Designing a minibinder for a GNAT acetyltransferase

How does a small helical protein grip a surface where greasy side chains lie among charged ones? Covering nonpolar groups is generally favorable, but covering a charge strips away its water, a cost that a polar partner must repay. This is the problem posed by a mostly helical site on our target, a GNAT superfamily N-acetyltransferase from Bacillales.

The target sequence is: MEIIKELTKQEELLDVFSVIKQLRPQLDPDTFIKIFNDANENESYRMFALYSSKFPVAVIGFRTMTTLHNGKLIWINDLVTDSAYRSKGYGEKLLLYVIDWARENGYTGVSLSSGVQRLRAHSFYEDKMNFEKSSFVYKKLF

The starting binder is: GPDERERRREAAREAALAAADRLERRPESPPLRDLVEDFRLAAESIHPGRLLEVLQRRVEHLREQA

In silico complex, binder last:
């Protein structure tokens, strides 16, 4: 049985850490919880997981990003499917859930950035999920 | 009490390290090999017991799929 639920408790975050680490390999569990709590409390970051037979198989994390140009957007920061469960449509299902949630809650759209090296993700967003490639993201780290 | 809780955490750390070592010696599949580091991170966490439980269930589940 497949269930999608929002993760709000420490034990739920620990349950999905192994899935998150596949996308963010430098994280340890304690740092993950600390960063999640800060982003959730201060930056509207939320995380949902898809469970299949009680095991987490995909995780999505997103926040509100309101801009003068696009209005009230959902910005997806993290989307990962467990490597053992890929090609089963779980990433698509979870992304569609968030897109529908955003539409139902009055958001004007959904946006994200994907690393230039993530070629499978680019094909997924553009070809399967019909996202428009619209802008470059530039970073300057200190 | 506090001493029993600390003994349980230490036992969980030792079990997590042993699991990591077993998986590293006998990598049964790519998903199972990926858990080696996760078990080692569990041993270093302030939550070693919960992480060990989660990881052990994942190993069992992944083996059932094979």
């Amino acid at each position: 049985m497949e269930i999608i639920k929002e993760l709000t408790k420490q034990e739920e975050l620990l349950d999905v850490f192994s899935v998150i680490k596949q996308l963010r390999p430098q994280l340890d569990p304690d740092t993950f919880i600390k960063i999640f709590n800060d982003a959730n409390e201060n930056e509207s970051y939320r995380m949902f997981a898809l469970y299949s037979s009680k095991f987490p198989v995909a995780v999505i994390g997103f926040r509100t990003m309101t801009t003068l140009h696009n209005g009230k957007l959902i910005w997806i920061n993290d989307l990962v499917t467990d490597s053992a469960y890929r090609s089963k449509g779980y990433g698509e299902k979870l992304l569609l859930y968030v897109i529908d949630w955003a539409r139902e809650n009055g958001y004007t759209g959904v946006s994200l950035s994907s690393g230039v090296q993530r070629l499978r993700a680019h094909s997924f967003y553009e070809d399967k999920m019909n996202f428009e490639k619209s802008s470059f993201v530039y970073k300057k780290l200190f | 009490g506090p001493d029993e809780r600390e003994r349980r955490r230490e036992a969980a750390r030792e079990a997590a390290l042993a699991a990591a070592d077993r998986l590293e010696r006998r990598p049964e599949s790519p998903p199972l090999r990926d858990l080696v580091e996760d078990f080692r991170l569990a041993a270093e966490s302030i939550h070693p017991g919960r992480l060990l439980e989660v990881l052990q269930r994942r190993v069992e589940h992944l083996r059932e799929q094979a």

All structures here are computer models, and every effect on binding is predicted from them rather than measured. Each variant is built on the best design so far, the incumbent, and compared with it.

What happens with L35Q, in the binder's second helix? The variant underperforms badly in silico. L35 only grazes target S18, yet with glutamine the binder cannot be placed reliably. So slight a contact does not explain the loss; perhaps leucine supports the binder's own fold.

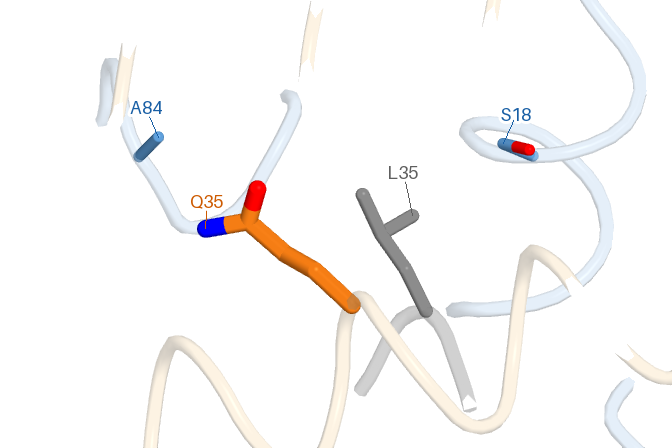
L35Q is overlaid on the earlier pose near target S18 and A84, with the old side chain gray, the new one orange and target residues blue. Here and below, any dashes link polar atoms that lie close in one sampled model; only those that persist from model to model count as bonds in the text.

How does an acid fare on the same helix, with L41E? The swap is predicted to be strongly deleterious. L41 rests against target F17, K21 and P29. Glutamate keeps P29 and forms a salt bridge with K21, but leaves F17. Binder P31, E37 and D38 also lose interactions with target A84, K21 and S18, respectively. An ion pair seems a poor exchange for nonpolar packing here.

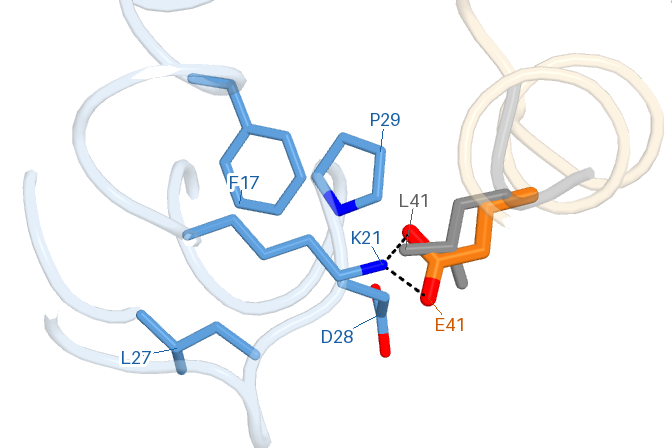
L41E is shown with target F17, K21, L27, D28 and P29.

What about S45D in the binder's loop together with L51W in its third helix? The pair underperforms by a wide margin in silico. S45 hydrogen-bonds to target D30 and L51 lies against target L14 and P29, whereas the variant finds no dependable pose. Aspartate might repel D30, and tryptophan might be too bulky, but their effects cannot be separated.

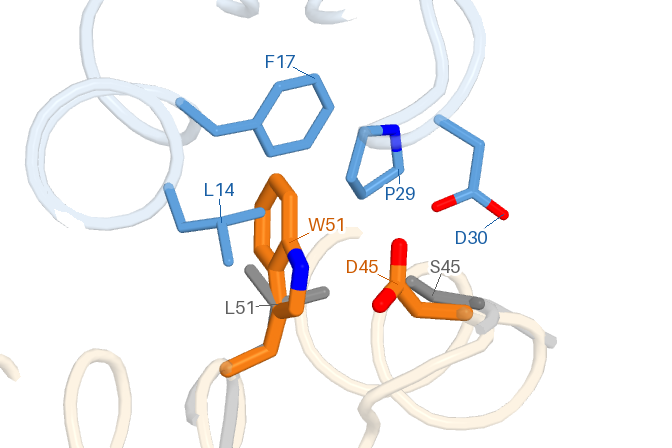
S45D and L51W are overlaid on the earlier pose beside target L14, F17, P29 and D30.

Suppose L41N is combined with the loop swap I46R? This is predicted to be deleterious. N41 touches target P29 but gives up leucine's contacts with F17 and K21, and the hydrogen bonds from binder D38 and S45 disappear. R46, like isoleucine, leans on target D30 and bonds to it through the backbone. Lost packing at position 41 is thus the likelier cause.

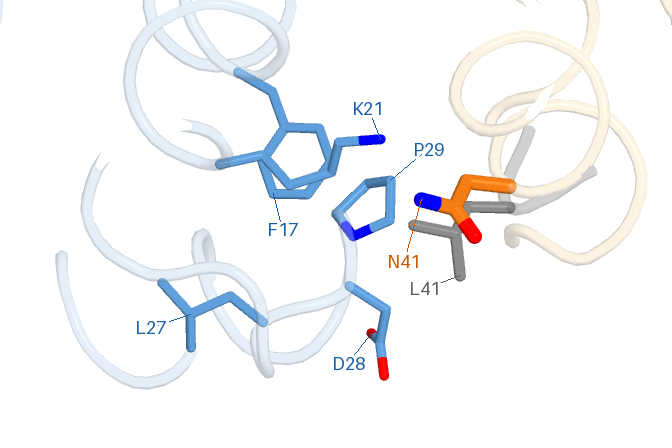
L41N appears among target F17, K21, L27, D28 and P29.

What does H47N do, further along the loop? It underperforms in silico. Both side chains touch target L14, but binder S45 loses its hydrogen bond to target D30, while new packing appears against target E11, K21 and P29. These mixed changes give no clear explanation, though a small amide may cover this surface less well than a ring.

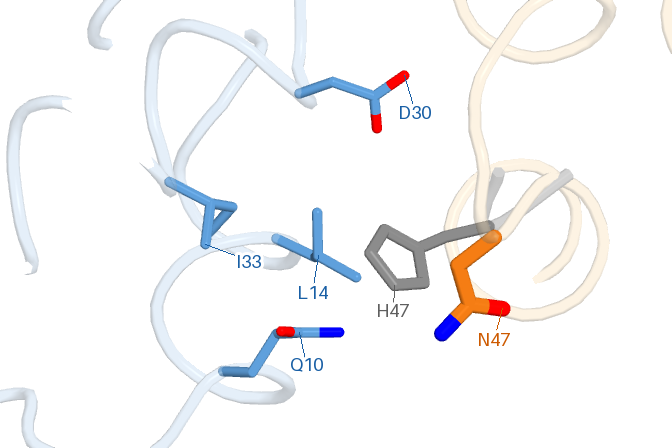
H47N is drawn with target Q10, L14, D30 and I33.

Does a hydroxyl matter in the third helix, as in V54T? The swap is predicted to be neutral, and the starting design remains the incumbent. Threonine keeps valine's packing against target D15 and adds a hydrogen bond to it. That bond may merely repay the cost of taking both groups out of water.

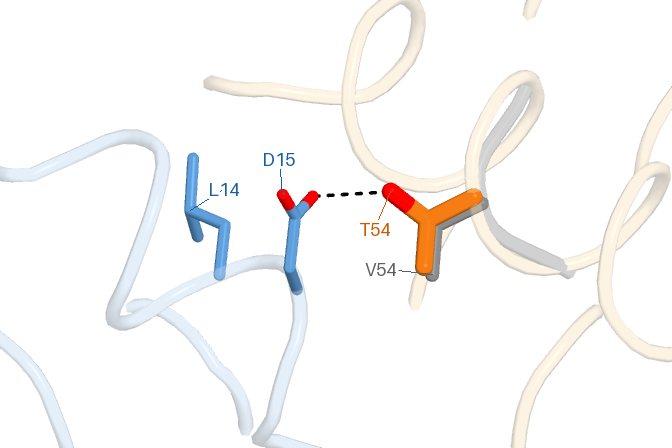
V54T sits beside target L14 and D15.

What comes of D38V in the second helix plus H47Y in the loop? This variant outperforms the incumbent in silico, and both swaps are carried forward. D38 had a hydrogen bond to target S18 and a salt bridge to K21; valine trades these for packing against target F17 and S18. Where histidine touched only target L14, tyrosine spreads across Q10, L14, D30 and I33 and hydrogen-bonds to Q10. Each swap plausibly covers more nonpolar surface, but this comparison cannot divide the credit.

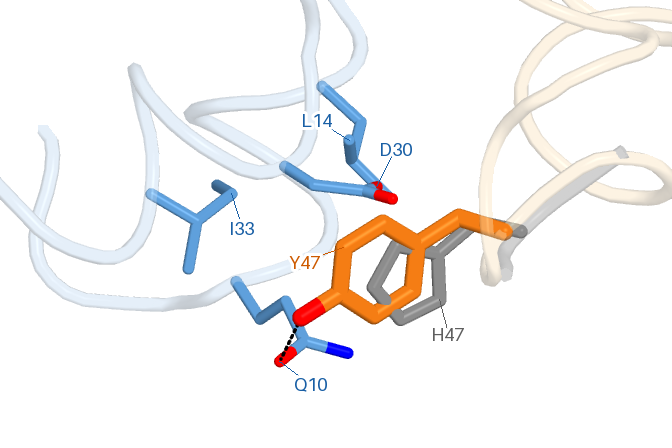
H47Y is shown against target Q10, L14, D30 and I33.

How does methionine compare with leucine, in L41M? It is predicted to be neutral, so leucine stays. In the incumbent, L41 meets target F17, K21, D28 and P29, and methionine reaches them all, although binder V38 slips off target S18. A nonpolar side chain of similar size apparently does the same job.

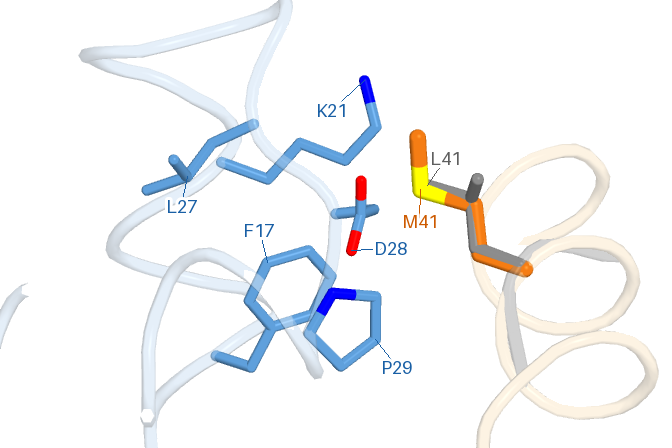
L41M is pictured with target F17, K21, L27, D28 and P29.

And one positive residue for another in the third helix, R58K? The change is predicted to be beneficial and joins the incumbent. Lysine retains arginine's hydrogen bond to target S18 and salt bridge to D82, while dropping a bond to the backbone of target P56. Meanwhile binder R57 gains contact with target F55, and binder L62 with target Y85. The slimmer charged group may let the helix settle more closely.

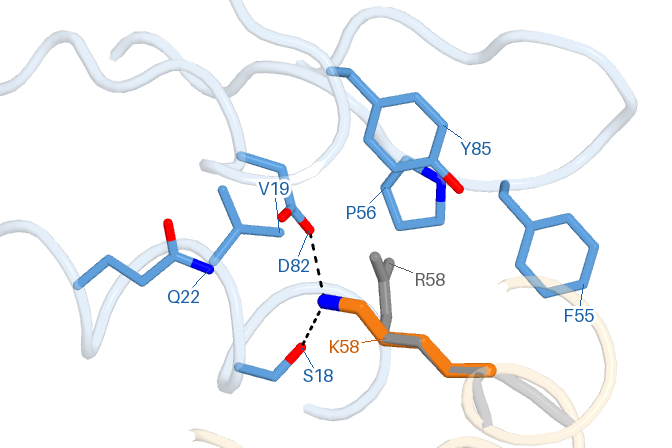
R58K is surrounded by target S18, V19, Q22, F55, P56, D82 and Y85.

What if the loop takes a different polar residue, with S45N? The variant underperforms severely in silico. Serine fits against target P29 and hydrogen-bonds to D30; with asparagine, no trustworthy pose emerges. Together with the earlier variant containing S45D, this suggests that the space or the loop's shape calls for a small side chain.

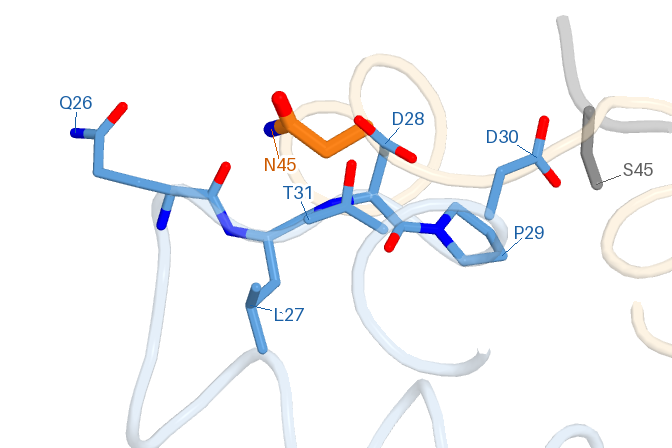
S45N is superimposed on the earlier pose, along target residues Q26 through T31.

What follows from Y47G in that loop? The prediction is strongly deleterious. Glycine removes the ring that spans target Q10, L14, D30 and I33, along with the hydroxyl, and the binder's placement becomes uncertain. Lost packing and a floppier loop could both contribute.

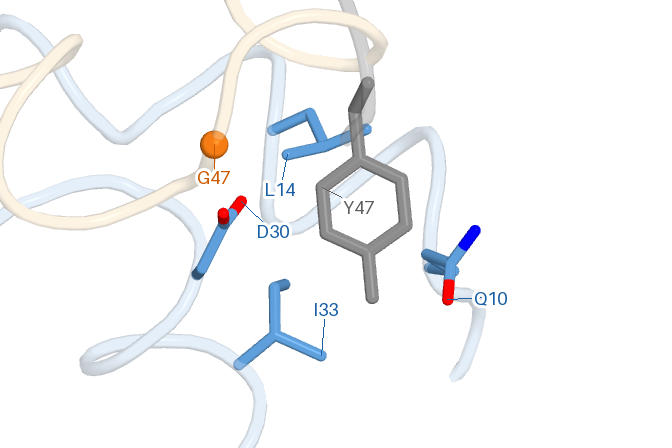
Y47G is laid over the earlier pose with target Q10, L14, D30 and I33.

How does R50Y fare in the third helix? It underperforms heavily in silico. Arginine lies along target E11 and L14 and forms a salt bridge with D15, while the tyrosine variant yields no convincing complex. A long chain with a positive tip probably suits a leucine flanked by acids better than an uncharged ring does.

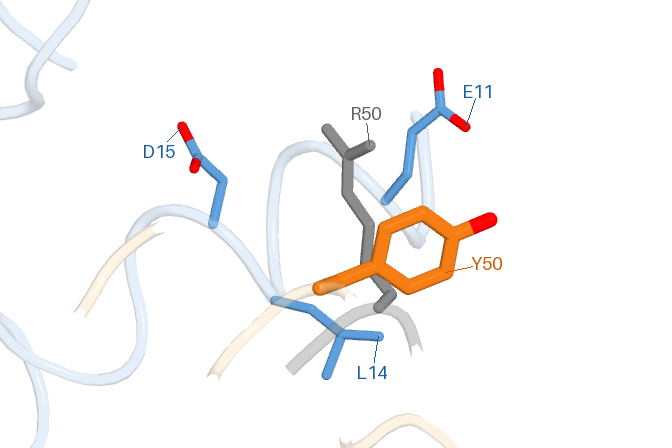
R50Y is displayed with target E11, L14 and D15.

What if I46R is paired with Q65W, near the end of the third helix? The combination is predicted to be neutral, and neither swap is kept. R46 preserves the backbone hydrogen bond to target D30 and adds packing there. W65 loses glutamine's bond to target Y85 and finds no lasting partner. Binder S45 and Y47 also lose their hydrogen bonds, and L41 leaves target P29. Unless the effects cancel, both swapped positions seem tolerant, which fits a backbone contact at 46.

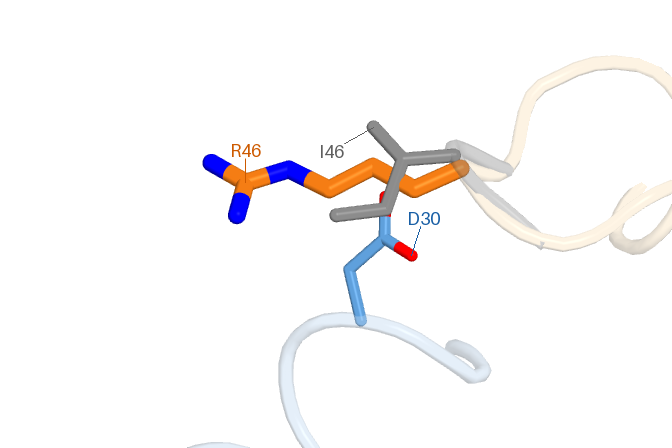
I46R is shown next to target D30.

How does the third helix respond to L51N with L55N? The pair is predicted to be highly deleterious. L51 covers target L14 and P29, L55 just brushes target S18, and the variant has no well-defined pose. Asparagine is polar and a poor helix former, so the damage could lie in the interface, the binder's fold or both.

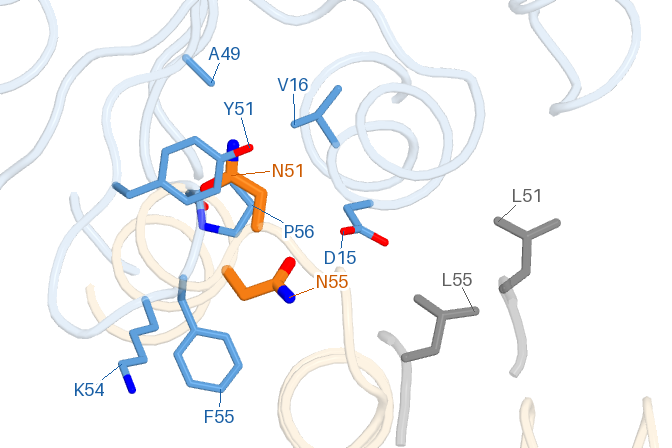
Binder swaps L51N and L55N are overlaid on the earlier pose, with target D15, V16, A49, Y51, K54, F55 and P56.

What does an amide do in place of the loop's tyrosine, in Y47N? It underperforms greatly in silico. Tyrosine's broad contact with target Q10, L14, D30 and I33 gives way to a complex that cannot be modelled with confidence. Asparagine can hydrogen-bond too, so its showing against both histidine and tyrosine, like the glycine result, points to the value of a ring.

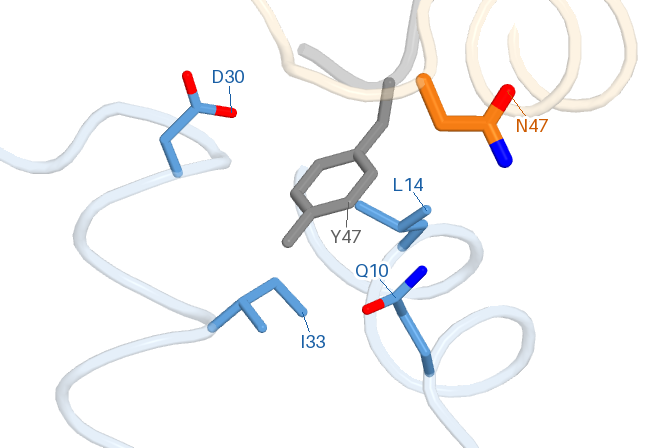
Y47N is set on the earlier pose near target Q10, L14, D30 and I33.

What about L41A in the second helix with H61L in the third? This variant is predicted to be deleterious. Alanine reaches only target P29, abandoning F17, K21 and D28, and binder E37 loses its salt bridge to K21. L61 keeps histidine's contact with target F55 but not its hydrogen bond to Y85. Fresh packing elsewhere on target F17, F55 and Y85 apparently falls short of compensating.

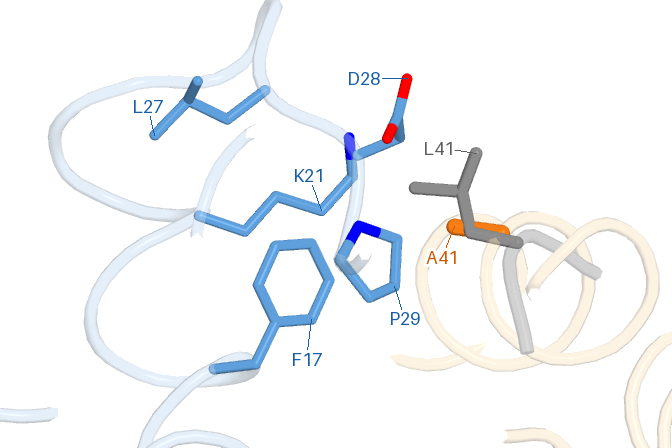
L41A is drawn among target F17, K21, L27, D28 and P29.

And H61L alone? It is predicted to be neutral, and histidine stays. Again the contact with target F55 survives and the bond to Y85 goes, perhaps offset as binder V54 and K58 meet F55 and binder Q65 rests on Y85. This implicates L41A in the previous variant's decline.

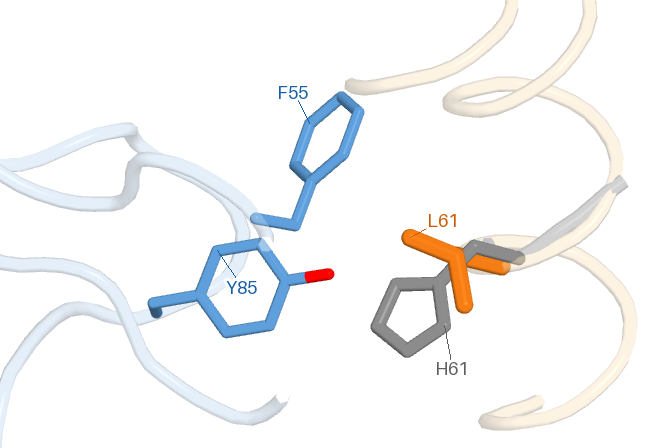
H61L appears beside target F55 and Y85.

What happens when a methyl group moves, as in the third-helix swap L51I? The variant underperforms in silico. Both isomers touch target L14 and P29, so the contacts do not explain the difference. Isoleucine branches closer to the backbone, which may suit the helix or the local fit less well.

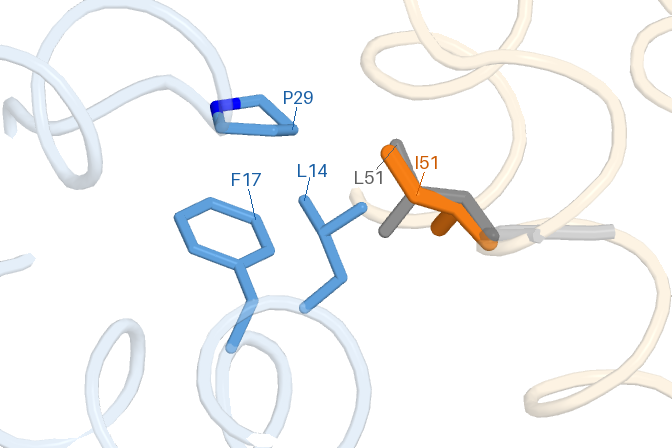
L51I is shown with target L14, F17 and P29.

How do L55M and L62D fare together on that helix? They are predicted to be sharply deleterious. L55 hardly reaches target S18, L62 rests on target Y85, and the variant cannot be positioned reliably. Aspartate would be a poor partner for an aromatic face, and methionine might disturb the binder's internal packing, but neither is tested alone.

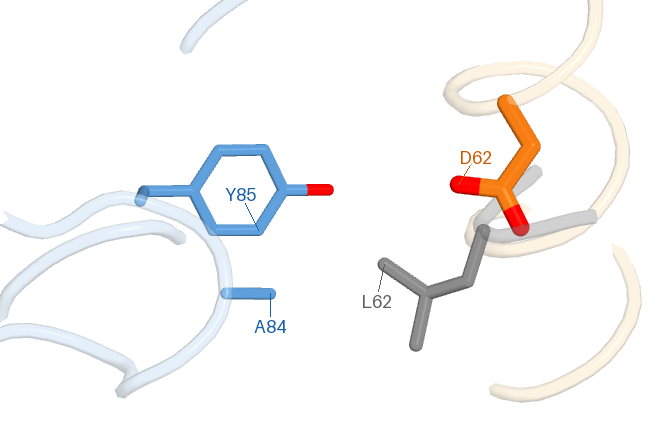
L62D is overlaid on the earlier pose near target A84 and Y85.

The best design overall carries D38V, H47Y and R58K. It far outperforms the start in silico, and its interface is predicted with confidence.

Its sequence is: GPDERERRREAAREAALAAADRLERRPESPPLRDLVEVFRLAAESIYPGRLLEVLQRKVEHLREQA

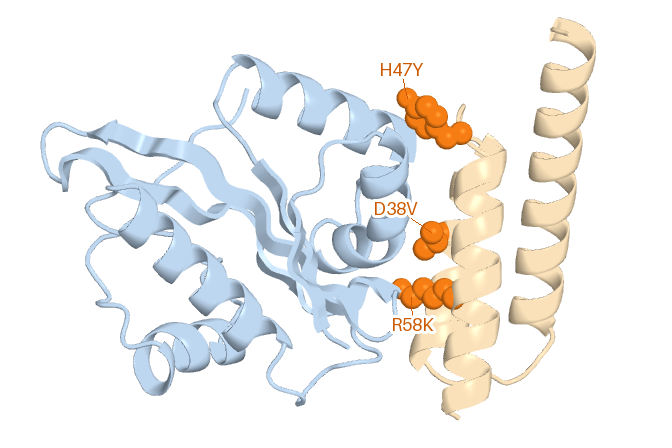
The whole final complex shows the target in pale blue and the binder in pale orange, with the side chains changed by D38V, H47Y and R58K as orange spheres.

What, then, does this target want? The predictions favor a nonpolar center over target L14, F17 and P29, supplied by leucine or methionine at binder position 41 and leucine at 51. They favor an aromatic ring at 47, where tyrosine extends to target Q10 and I33. Valine at 38 adds contact with target F17, though its separate worth is unknown. Around this center, they favor a small serine at 45 beside target D30, arginine at 50 facing target D15, and lysine at 58 facing target S18 and D82.

Binder positions 46, 54, 61 and 65 appear more forgiving of the swaps tried. The models disfavor a small or polar residue at 41, a larger one at 45, loss of the ring at 47, tyrosine at 50 and even isoleucine at 51. They also disfavor glutamine in place of binder L35 and suggest caution at L55 and L62: a leucine that makes little contact with the target may still matter to the design.